# Reading the interface between an antibody Fv and an SMI1/KNR4 family protein

The starting design is an antibody Fv that sits against a helix, and the neighboring strands and loops, of an SMI1/KNR4 family protein from Pseudomonadota.

Target sequence: MRRYHSHLGRDIVLTGGSARDLAPGQFGVLAIDGGAGGWSVVHKGPDGEVVELNNEMHFELPEEALGFVKELIGLMASEDPAA

Starting design: VH: QVQLVQSGAEVKKPGSSVKVSCKASGGSLDRYVAGWVRQAPGQGLEWVGSVIPRLNNTNYARKFQGRVTITADKSSNIAYMELTSLRFEDTAVYYCARIKIAYSSSSSSGYYTESVVWGQGTTVTVSS VL: QSALTQPPSASGSPGQSVTISCTGTYNDVEFGDSVSWYQQHAGKVPKLMIFEFSKRASGVPDRFSGSKSGNTASLTVSGLQAEDEADYYCSSFDILRLKSVFGGGTKLTVL

Co-folded model of the target and the binder:
Amino acid sequence: MRRYHSHLGRDIVLTGGSARDLAPGQFGVLAIDGGAGGWSVVHKGPDGEVVELNNEMHFELPEEALGFVKELIGLMASEDPAA
Amino acid sequence: QVQLVQSGAEVKKPGSSVKVSCKASGGSLDRYVAGWVRQAPGQGLEWVGSVIPRLNNTNYARKFQGRVTITADKSSNIAYMELTSLRFEDTAVYYCARIKIAYSSSSSSGYYTESVVWGQGTTVTVSS
Amino acid sequence: QSALTQPPSASGSPGQSVTISCTGTYNDVEFGDSVSWYQQHAGKVPKLMIFEFSKRASGVPDRFSGSKSGNTASLTVSGLQAEDEADYYCSSFDILRLKSVFGGGTKLTVL
Repeated sequence: MRRYHSHLGRDIVLTGGSARDLAPGQFGVLAIDGGAGGWSVVHKGPDGEVVELNNEMHFELPEEALGFVKELIGLMASEDPAA
Repeated sequence: QVQLVQSGAEVKKPGSSVKVSCKASGGSLDRYVAGWVRQAPGQGLEWVGSVIPRLNNTNYARKFQGRVTITADKSSNIAYMELTSLRFEDTAVYYCARIKIAYSSSSSSGYYTESVVWGQGTTVTVSS
Repeated sequence: QSALTQPPSASGSPGQSVTISCTGTYNDVEFGDSVSWYQQHAGKVPKLMIFEFSKRASGVPDRFSGSKSGNTASLTVSGLQAEDEADYYCSSFDILRLKSVFGGGTKLTVL
């Protein structure tokens, strides 16, 4: 089952499947062994290359993984204040 | 407008440790990459490691793995680099940098460094 | 040896153009997300000049330009001035892996 999230204009796919469920440019939160092995975070670039984030370490809970991706998106979407 | 102010110069003996601080003012470190780059006398720039304070996500250059620890204290807006088991060849100026990362949808490539603010550098001298 | 290869020196006369190359040692693996160029005058902190291969940082004169062709990024300084005499470093930063590398640097001399 896939669930789609949008954060600051970027798509995050929560899936029990693989990175093949991601379109180019999307972030993924992937269940390992249905979640028993934890949750990995990945990005599929515009060129289709998949990179595992968080130094390839997994999260125990899907909301932790989703939180990590949302914070990373926020870091990259932030504009410097008119400063 | 943001400034990075580093702790003062240090003279250390081989085998000891040093902890360099980098405080941001006029802006925060929280949603940026805090990077550490060193430069030995007469040599080029060398990446030591980086942290994203908000994510508590770190990585280090292979040659420093096991001897370096990079941390950040979001509440005080300070990043730290600690280097242990100091050697003569660790004599260098150590810079901290606040790195803004951005994403571009107008190209096929994606992510890039958009701006960098440098600290003034901290000279660490390892001497007997 | 650095994974990004730069010539150790370059030179030109005032008004001329000089191009500094930055070549990945093992195909494109060393270019991470993008290439940046830094200028460092003697005794000063480095300054970001070019990012994302070809975009000028704020306040950088348009006589500084960057480009990419294959496994080589290039920094071109046109209308060379005495103040352009400095060391220049290319750098690649893989933000998703939080991993960076610098080229060995190029000393630019204005004759």

Binder residues are marked VH or VL and numbered sequentially along each chain. Along the target helix, VH Arg54 forms a salt bridge with Glu71, and VH Leu55 rests against Phe68, Glu71 and Leu72. VH Tyr103 meets target Arg10, while VL Leu96 covers target His43, Val51 and Leu53.

All structures and binding outcomes here are computed, not measured. Each variant is made from, and compared with, the baseline, meaning the best design so far.

## VL leucine 96 to asparagine

Does changing VL leucine 96 to asparagine weaken or strengthen binding? It greatly weakens predicted binding. Leucine lies against target His43, Val51 and Leu53, whereas the asparagine variant has no reliable pose. A polar amide probably suits this largely nonpolar patch poorly.

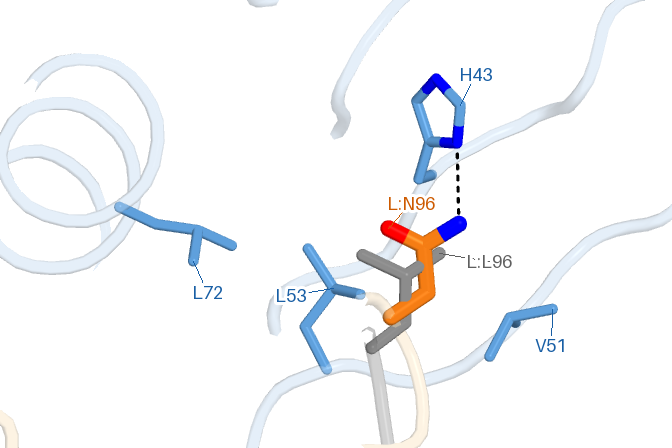
VL leucine 96 (gray) to asparagine (orange), with target His43, Val51, Leu53 and Leu72 in blue. In every panel, a dashed line is a polar contact in that particular model; the text counts only contacts that most of the models share.

## VH arginine 31 to glycine

With VH arginine 31 changed to glycine, would the complex be more or less stable? More stable, by prediction, and this variant becomes the baseline. Arginine only grazes the target helix, while glycine's backbone hydrogen-bonds to target Ser78. VH Tyr32 also gains contacts with target Ser78 and Glu79, and VH Arg98 pairs with target Asp80, although VH Ile101 loses its packing against target Leu75. Removing a bulky, little-used side chain may let the loop settle closer.

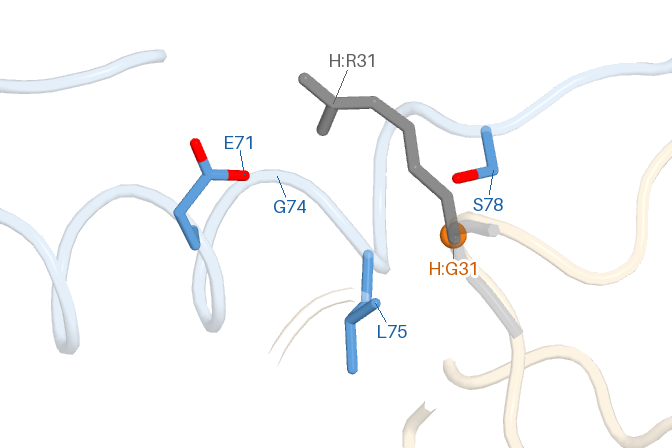
VH arginine 31 to glycine, with target Glu71, Gly74, Leu75 and Ser78.

## VH tyrosine 32 to arginine

Would changing VH tyrosine 32 to arginine hurt how the binder sticks? No real effect is predicted, so tyrosine stays. Its ring leans on target Ser78, and it hydrogen-bonds to the Glu79 backbone. Arginine instead bonds to target Leu75 and Ser78 and forms a salt bridge with Asp80. Lost bonds from VH Gly31 and Lys100 to target Ser78 may offset those gains.

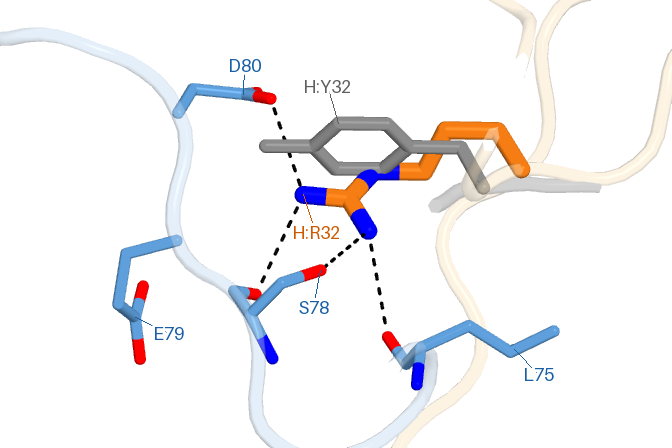
VH tyrosine 32 to arginine, with target Leu75, Ser78, Glu79 and Asp80.

## VH tyrosine 32 to asparagine

Does changing VH tyrosine 32 to asparagine weaken or strengthen binding? Modelled binding weakens sharply. Tyrosine's contacts with target Ser78 and Glu79 give way to an uncertain pose. Asparagine may be too short to reach a loop that both tyrosine and arginine engage.

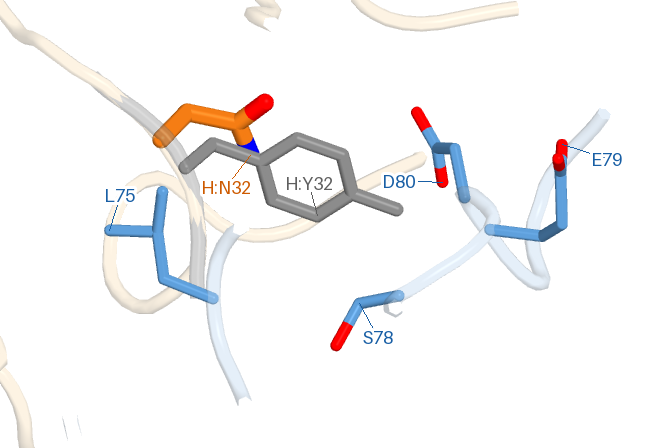
VH tyrosine 32 to asparagine, with target Leu75, Ser78, Glu79 and Asp80.

## VH tyrosine 103 to arginine

If VH tyrosine 103 became arginine, would the complex be more or less stable? Less stable, as computed. Tyrosine rests against target Arg10 and Pro46, while arginine brings a positive charge close to Arg10, suggesting repulsion. The pose shifts: VL Glu30 pairs with target Arg10, but VH Gly31 and Tyr32 lose their hold on target Ser78 and Glu79.

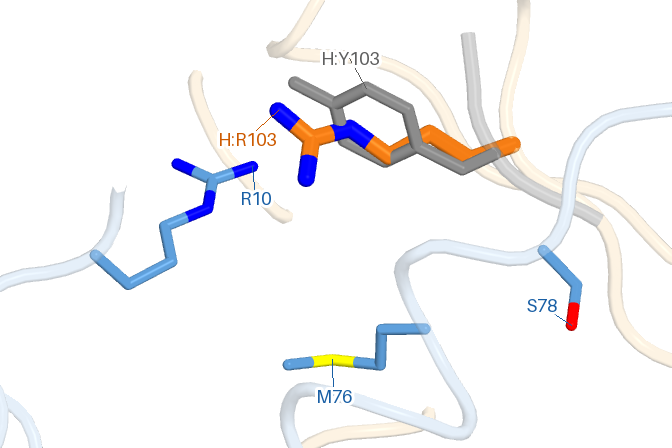
VH tyrosine 103 to arginine, with target Arg10, Met76 and Ser78 and the old binder laid onto the new pose.

## VH glycine 26 to histidine

Would changing VH glycine 26 to histidine hurt binding? No, the prediction holds steady, and glycine stays. Both residues merely brush target Asp80, so this position seems peripheral. Elsewhere, VL Glu30 approaches the like-charged target Glu49 without evident cost.

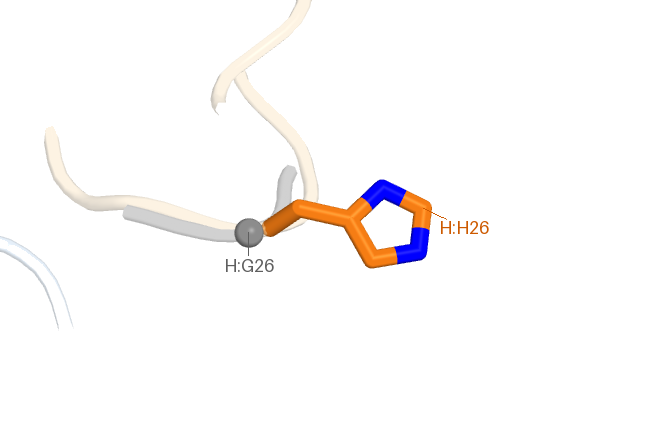
VH glycine 26 to histidine, with no target residue close enough to draw.

## VH tyrosine 103 to lysine

Does changing VH tyrosine 103 to lysine weaken or strengthen binding? It is predicted to weaken it. Packing against target Arg10 and Pro46 again gives way to a like charge beside Arg10. The pose shifts, losing contacts with target Ser78 and Glu79. Two positive side chains behaving alike support the idea of repulsion.

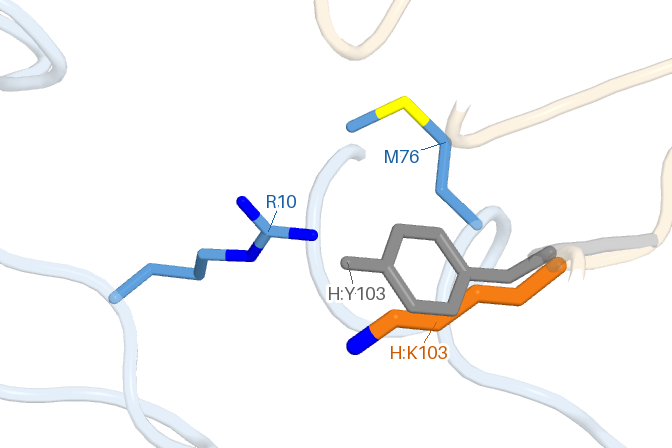
VH tyrosine 103 to lysine, with target Arg10 and Met76 and the old binder laid onto the new pose.

## VH asparagine 57 to lysine

If VH asparagine 57 became lysine, would the complex be more or less stable? Less stable, in the model. Asparagine lightly touches target Asn54 and Asn55. Lysine gains a hydrogen bond to Asn55, but the VH Thr58 backbone loses its own. A flexible side chain may be a poor substitute for that backbone bond.

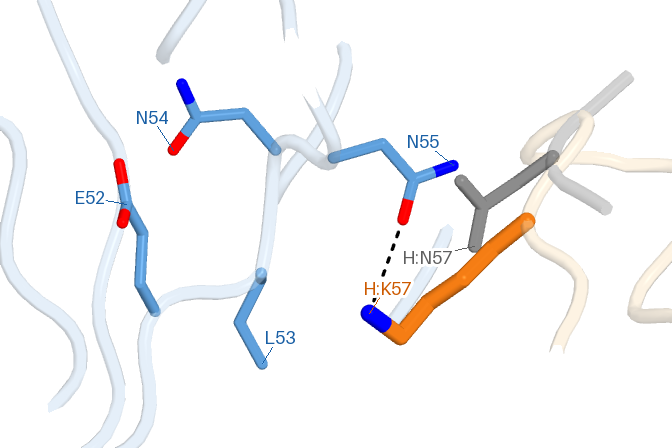
VH asparagine 57 to lysine, with target Glu52, Leu53, Asn54 and Asn55.

## VH tyrosine 32 to histidine

Would changing VH tyrosine 32 to histidine hurt how the binder sticks? Yes, it is predicted to hurt badly. Histidine gives up tyrosine's contacts with target Ser78 and Glu79 and only skims Leu75 and Asp80. Hydrogen bonds from VH Lys100 to target Ser78 and VH Ser108 to target Asp47 also disappear. Reach seems to matter more here than having a ring.

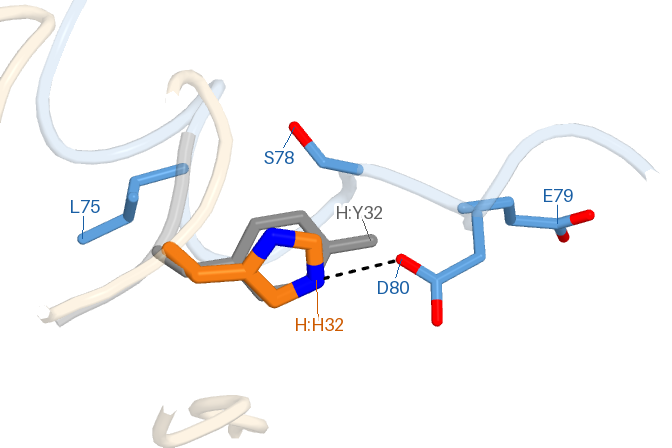
VH tyrosine 32 to histidine, with target Leu75, Ser78, Glu79 and Asp80.

## VL leucine 96 to tyrosine

Does changing VL leucine 96 to tyrosine weaken or strengthen binding? It strengthens predicted binding and joins VH Gly31 in the baseline. Tyrosine keeps leucine's contacts with target His43, Val51 and Leu53 and adds Phe27 and Leu72, probably filling the nonpolar patch more fully.

The pose shifts, bringing VH Lys100 to target Leu75 and Glu79, and VH Tyr103 to target Ile73. VH Gly31 and Tyr32 lose their contacts with target Ser78 and Glu79, which appear dispensable in this arrangement.

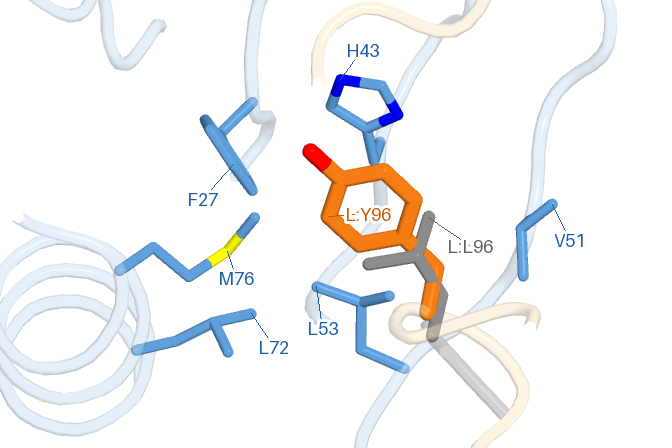
VL leucine 96 to tyrosine, with target Phe27, His43, Val51, Leu53, Leu72 and Met76.

## VH arginine 54 to tyrosine

With VH arginine 54 changed to tyrosine, would the complex be more or less stable? Far less stable, by prediction. Arginine lies along target Glu71 and forms a salt bridge with it, while the tyrosine variant cannot be placed with confidence. A neutral ring presumably cannot replace that charge pairing.

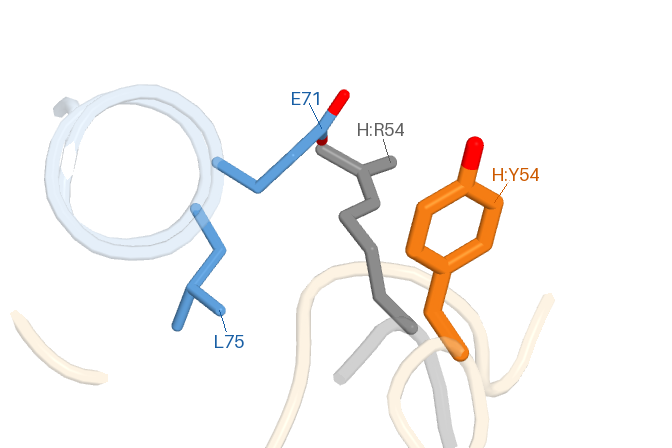
VH arginine 54 to tyrosine, with target Glu71 and Leu75 and the variant laid onto the earlier pose.

## VL tyrosine 96 to aspartate

Would changing VL tyrosine 96 to aspartate hurt binding? Yes, a severe loss is predicted. Tyrosine spans target Phe27, His43, Val51, Leu53 and Leu72, but aspartate yields no dependable pose. As with asparagine, burying a short polar group here is probably costly.

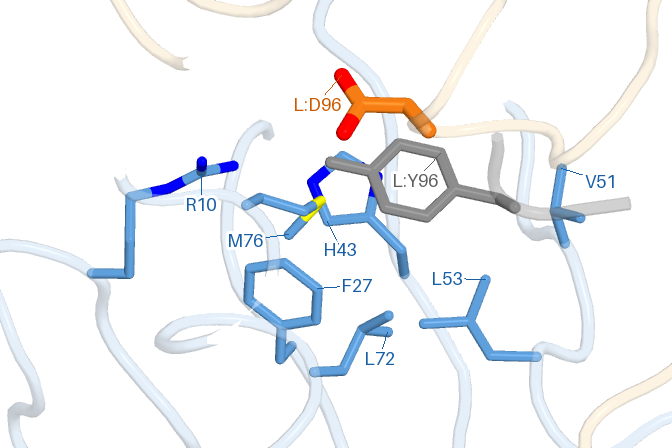
VL tyrosine 96 to aspartate, with target residues including Phe27, His43, Val51, Leu53 and Leu72.

## VH leucine 55 to alanine

Does changing VH leucine 55 to alanine weaken or strengthen binding? Computed binding becomes much weaker. Leucine nestles among Phe68, Glu71, Leu72 and Leu75 of the target helix; with alanine, no convincing pose emerges. A methyl group is likely too small to cover this mostly hydrophobic face.

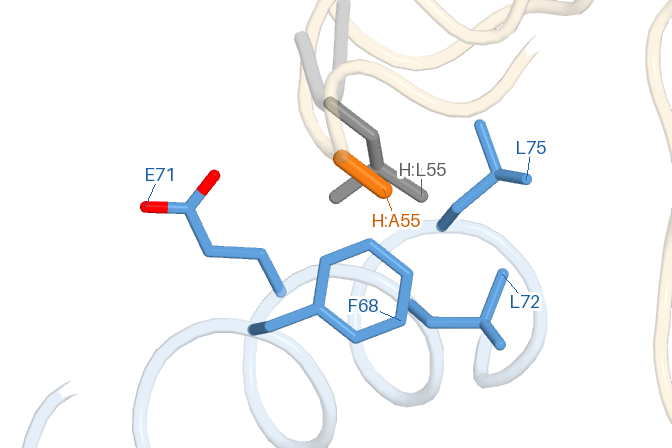
VH leucine 55 to alanine, with target Phe68, Glu71, Leu72 and Leu75.

## VH tyrosine 103 to phenylalanine

If VH tyrosine 103 became phenylalanine, would the complex be more or less stable? More stable, as modelled, so the edit enters the baseline. Phenylalanine retains the packing against target Arg10, Phe27, Ile73 and Met76 and the backbone hydrogen bond with Met76, and adds Ala77. VH Asn57 now meets target Phe68, and VL Tyr96 meets target Met76. Without its hydroxyl, the ring may fit these largely nonpolar surroundings better.

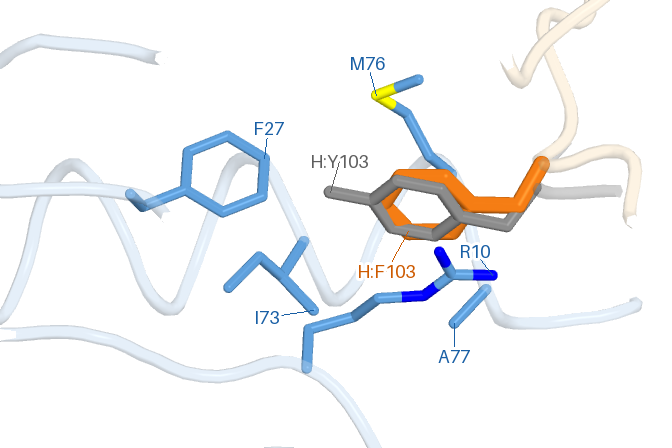
VH tyrosine 103 to phenylalanine, with target Arg10, Phe27, Ile73, Met76 and Ala77.

## VH isoleucine 101 to alanine

Would changing VH isoleucine 101 to alanine hurt how the binder sticks? No real effect is expected, and isoleucine stays. Either residue only grazes target Leu75 and Met76, so there seems little to lose. VH Ser108 gains a backbone hydrogen bond to target Arg10, while VL Tyr96 loses its packing against target Met76.

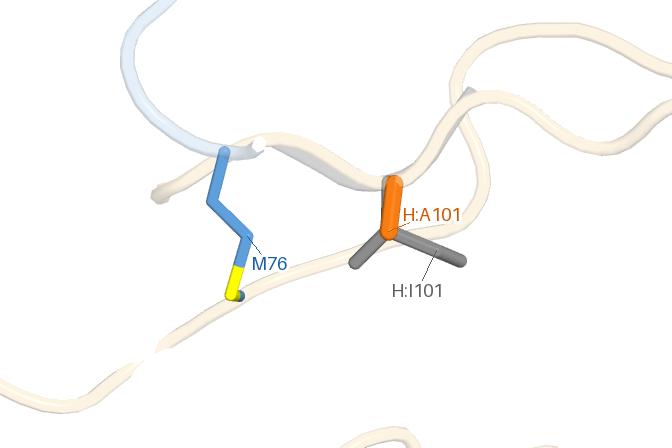
VH isoleucine 101 to alanine, with target Met76.

## VH lysine 100 to arginine

Does changing VH lysine 100 to arginine weaken or strengthen binding? Neither: predicted binding is steady, and lysine stays. Lysine hydrogen-bonds to the target backbone at Leu75 and Ser78, and arginine keeps the Ser78 bond. Either long, positive donor appears adequate.

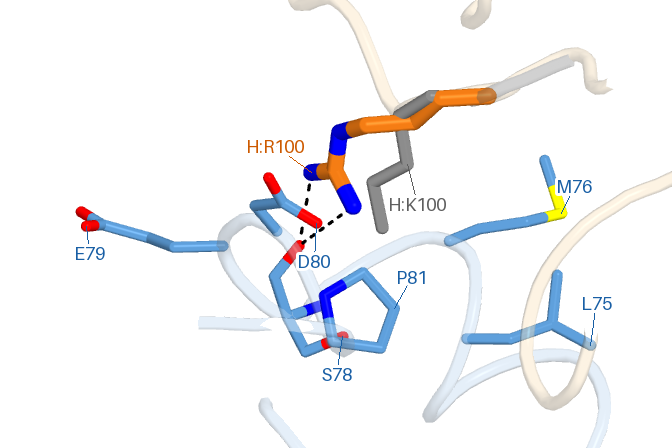
VH lysine 100 to arginine, with target residues including Leu75, Ser78, Glu79 and Asp80.

## VH serine 28 to glycine

If VH serine 28 became glycine, would the complex be more or less stable? About equally stable, by prediction, so serine stays. Neither residue touches the target consistently, which may explain the indifference, although VH Leu55 loses its packing against target Leu75.

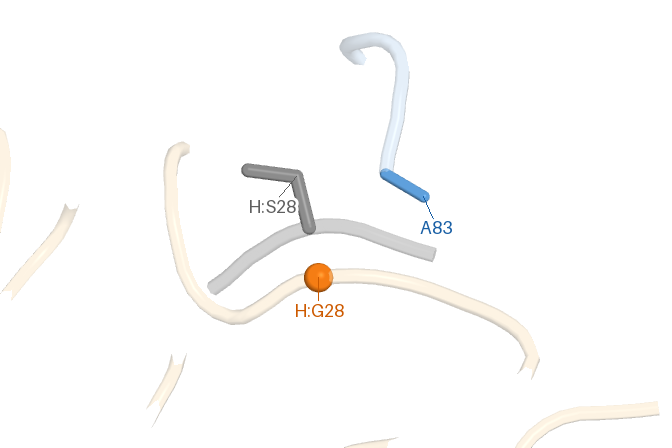
VH serine 28 to glycine, with target Ala83.

## What this target wants from a binder

The best design combines VH arginine 31 to glycine, VL leucine 96 to tyrosine and VH tyrosine 103 to phenylalanine. It is predicted to bind far better than the starting design, with a confidently modelled interface.

Final design: VH: QVQLVQSGAEVKKPGSSVKVSCKASGGSLDGYVAGWVRQAPGQGLEWVGSVIPRLNNTNYARKFQGRVTITADKSSNIAYMELTSLRFEDTAVYYCARIKIAFSSSSSSGYYTESVVWGQGTTVTVSS VL: QSALTQPPSASGSPGQSVTISCTGTYNDVEFGDSVSWYQQHAGKVPKLMIFEFSKRASGVPDRFSGSKSGNTASLTVSGLQAEDEADYYCSSFDIYRLKSVFGGGTKLTVL

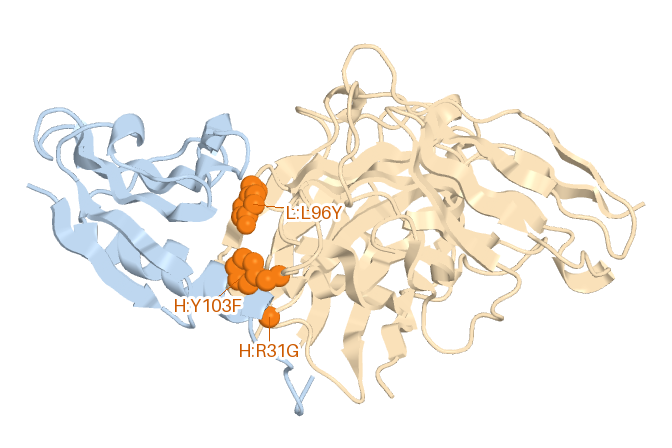
The final complex, with the target pale blue, the binder pale orange and side chains that differ from the start as orange spheres.

The predictions favor a hydrophobic core to the interface: leucine at VH 55 against the target helix, phenylalanine at VH 103 beside target Phe27, Ile73 and Met76, and a large aromatic at VL 96 over target His43, Val51 and Leu53. Around that core, they favor arginine at VH 54 near target Glu71, a long positive donor at VH 100, and an intact backbone bond from VH Thr58 to target Asn55. Glycine is preferred to arginine at VH 31, and VH 32 does best with the reach of tyrosine or arginine, at least in the earlier pose.

They disfavor short polar residues at VL 96, asparagine or histidine at VH 32, tyrosine at VH 54, a trimmed side chain at VH 55, lysine at VH 57, and positive charge at VH 103 beside target Arg10.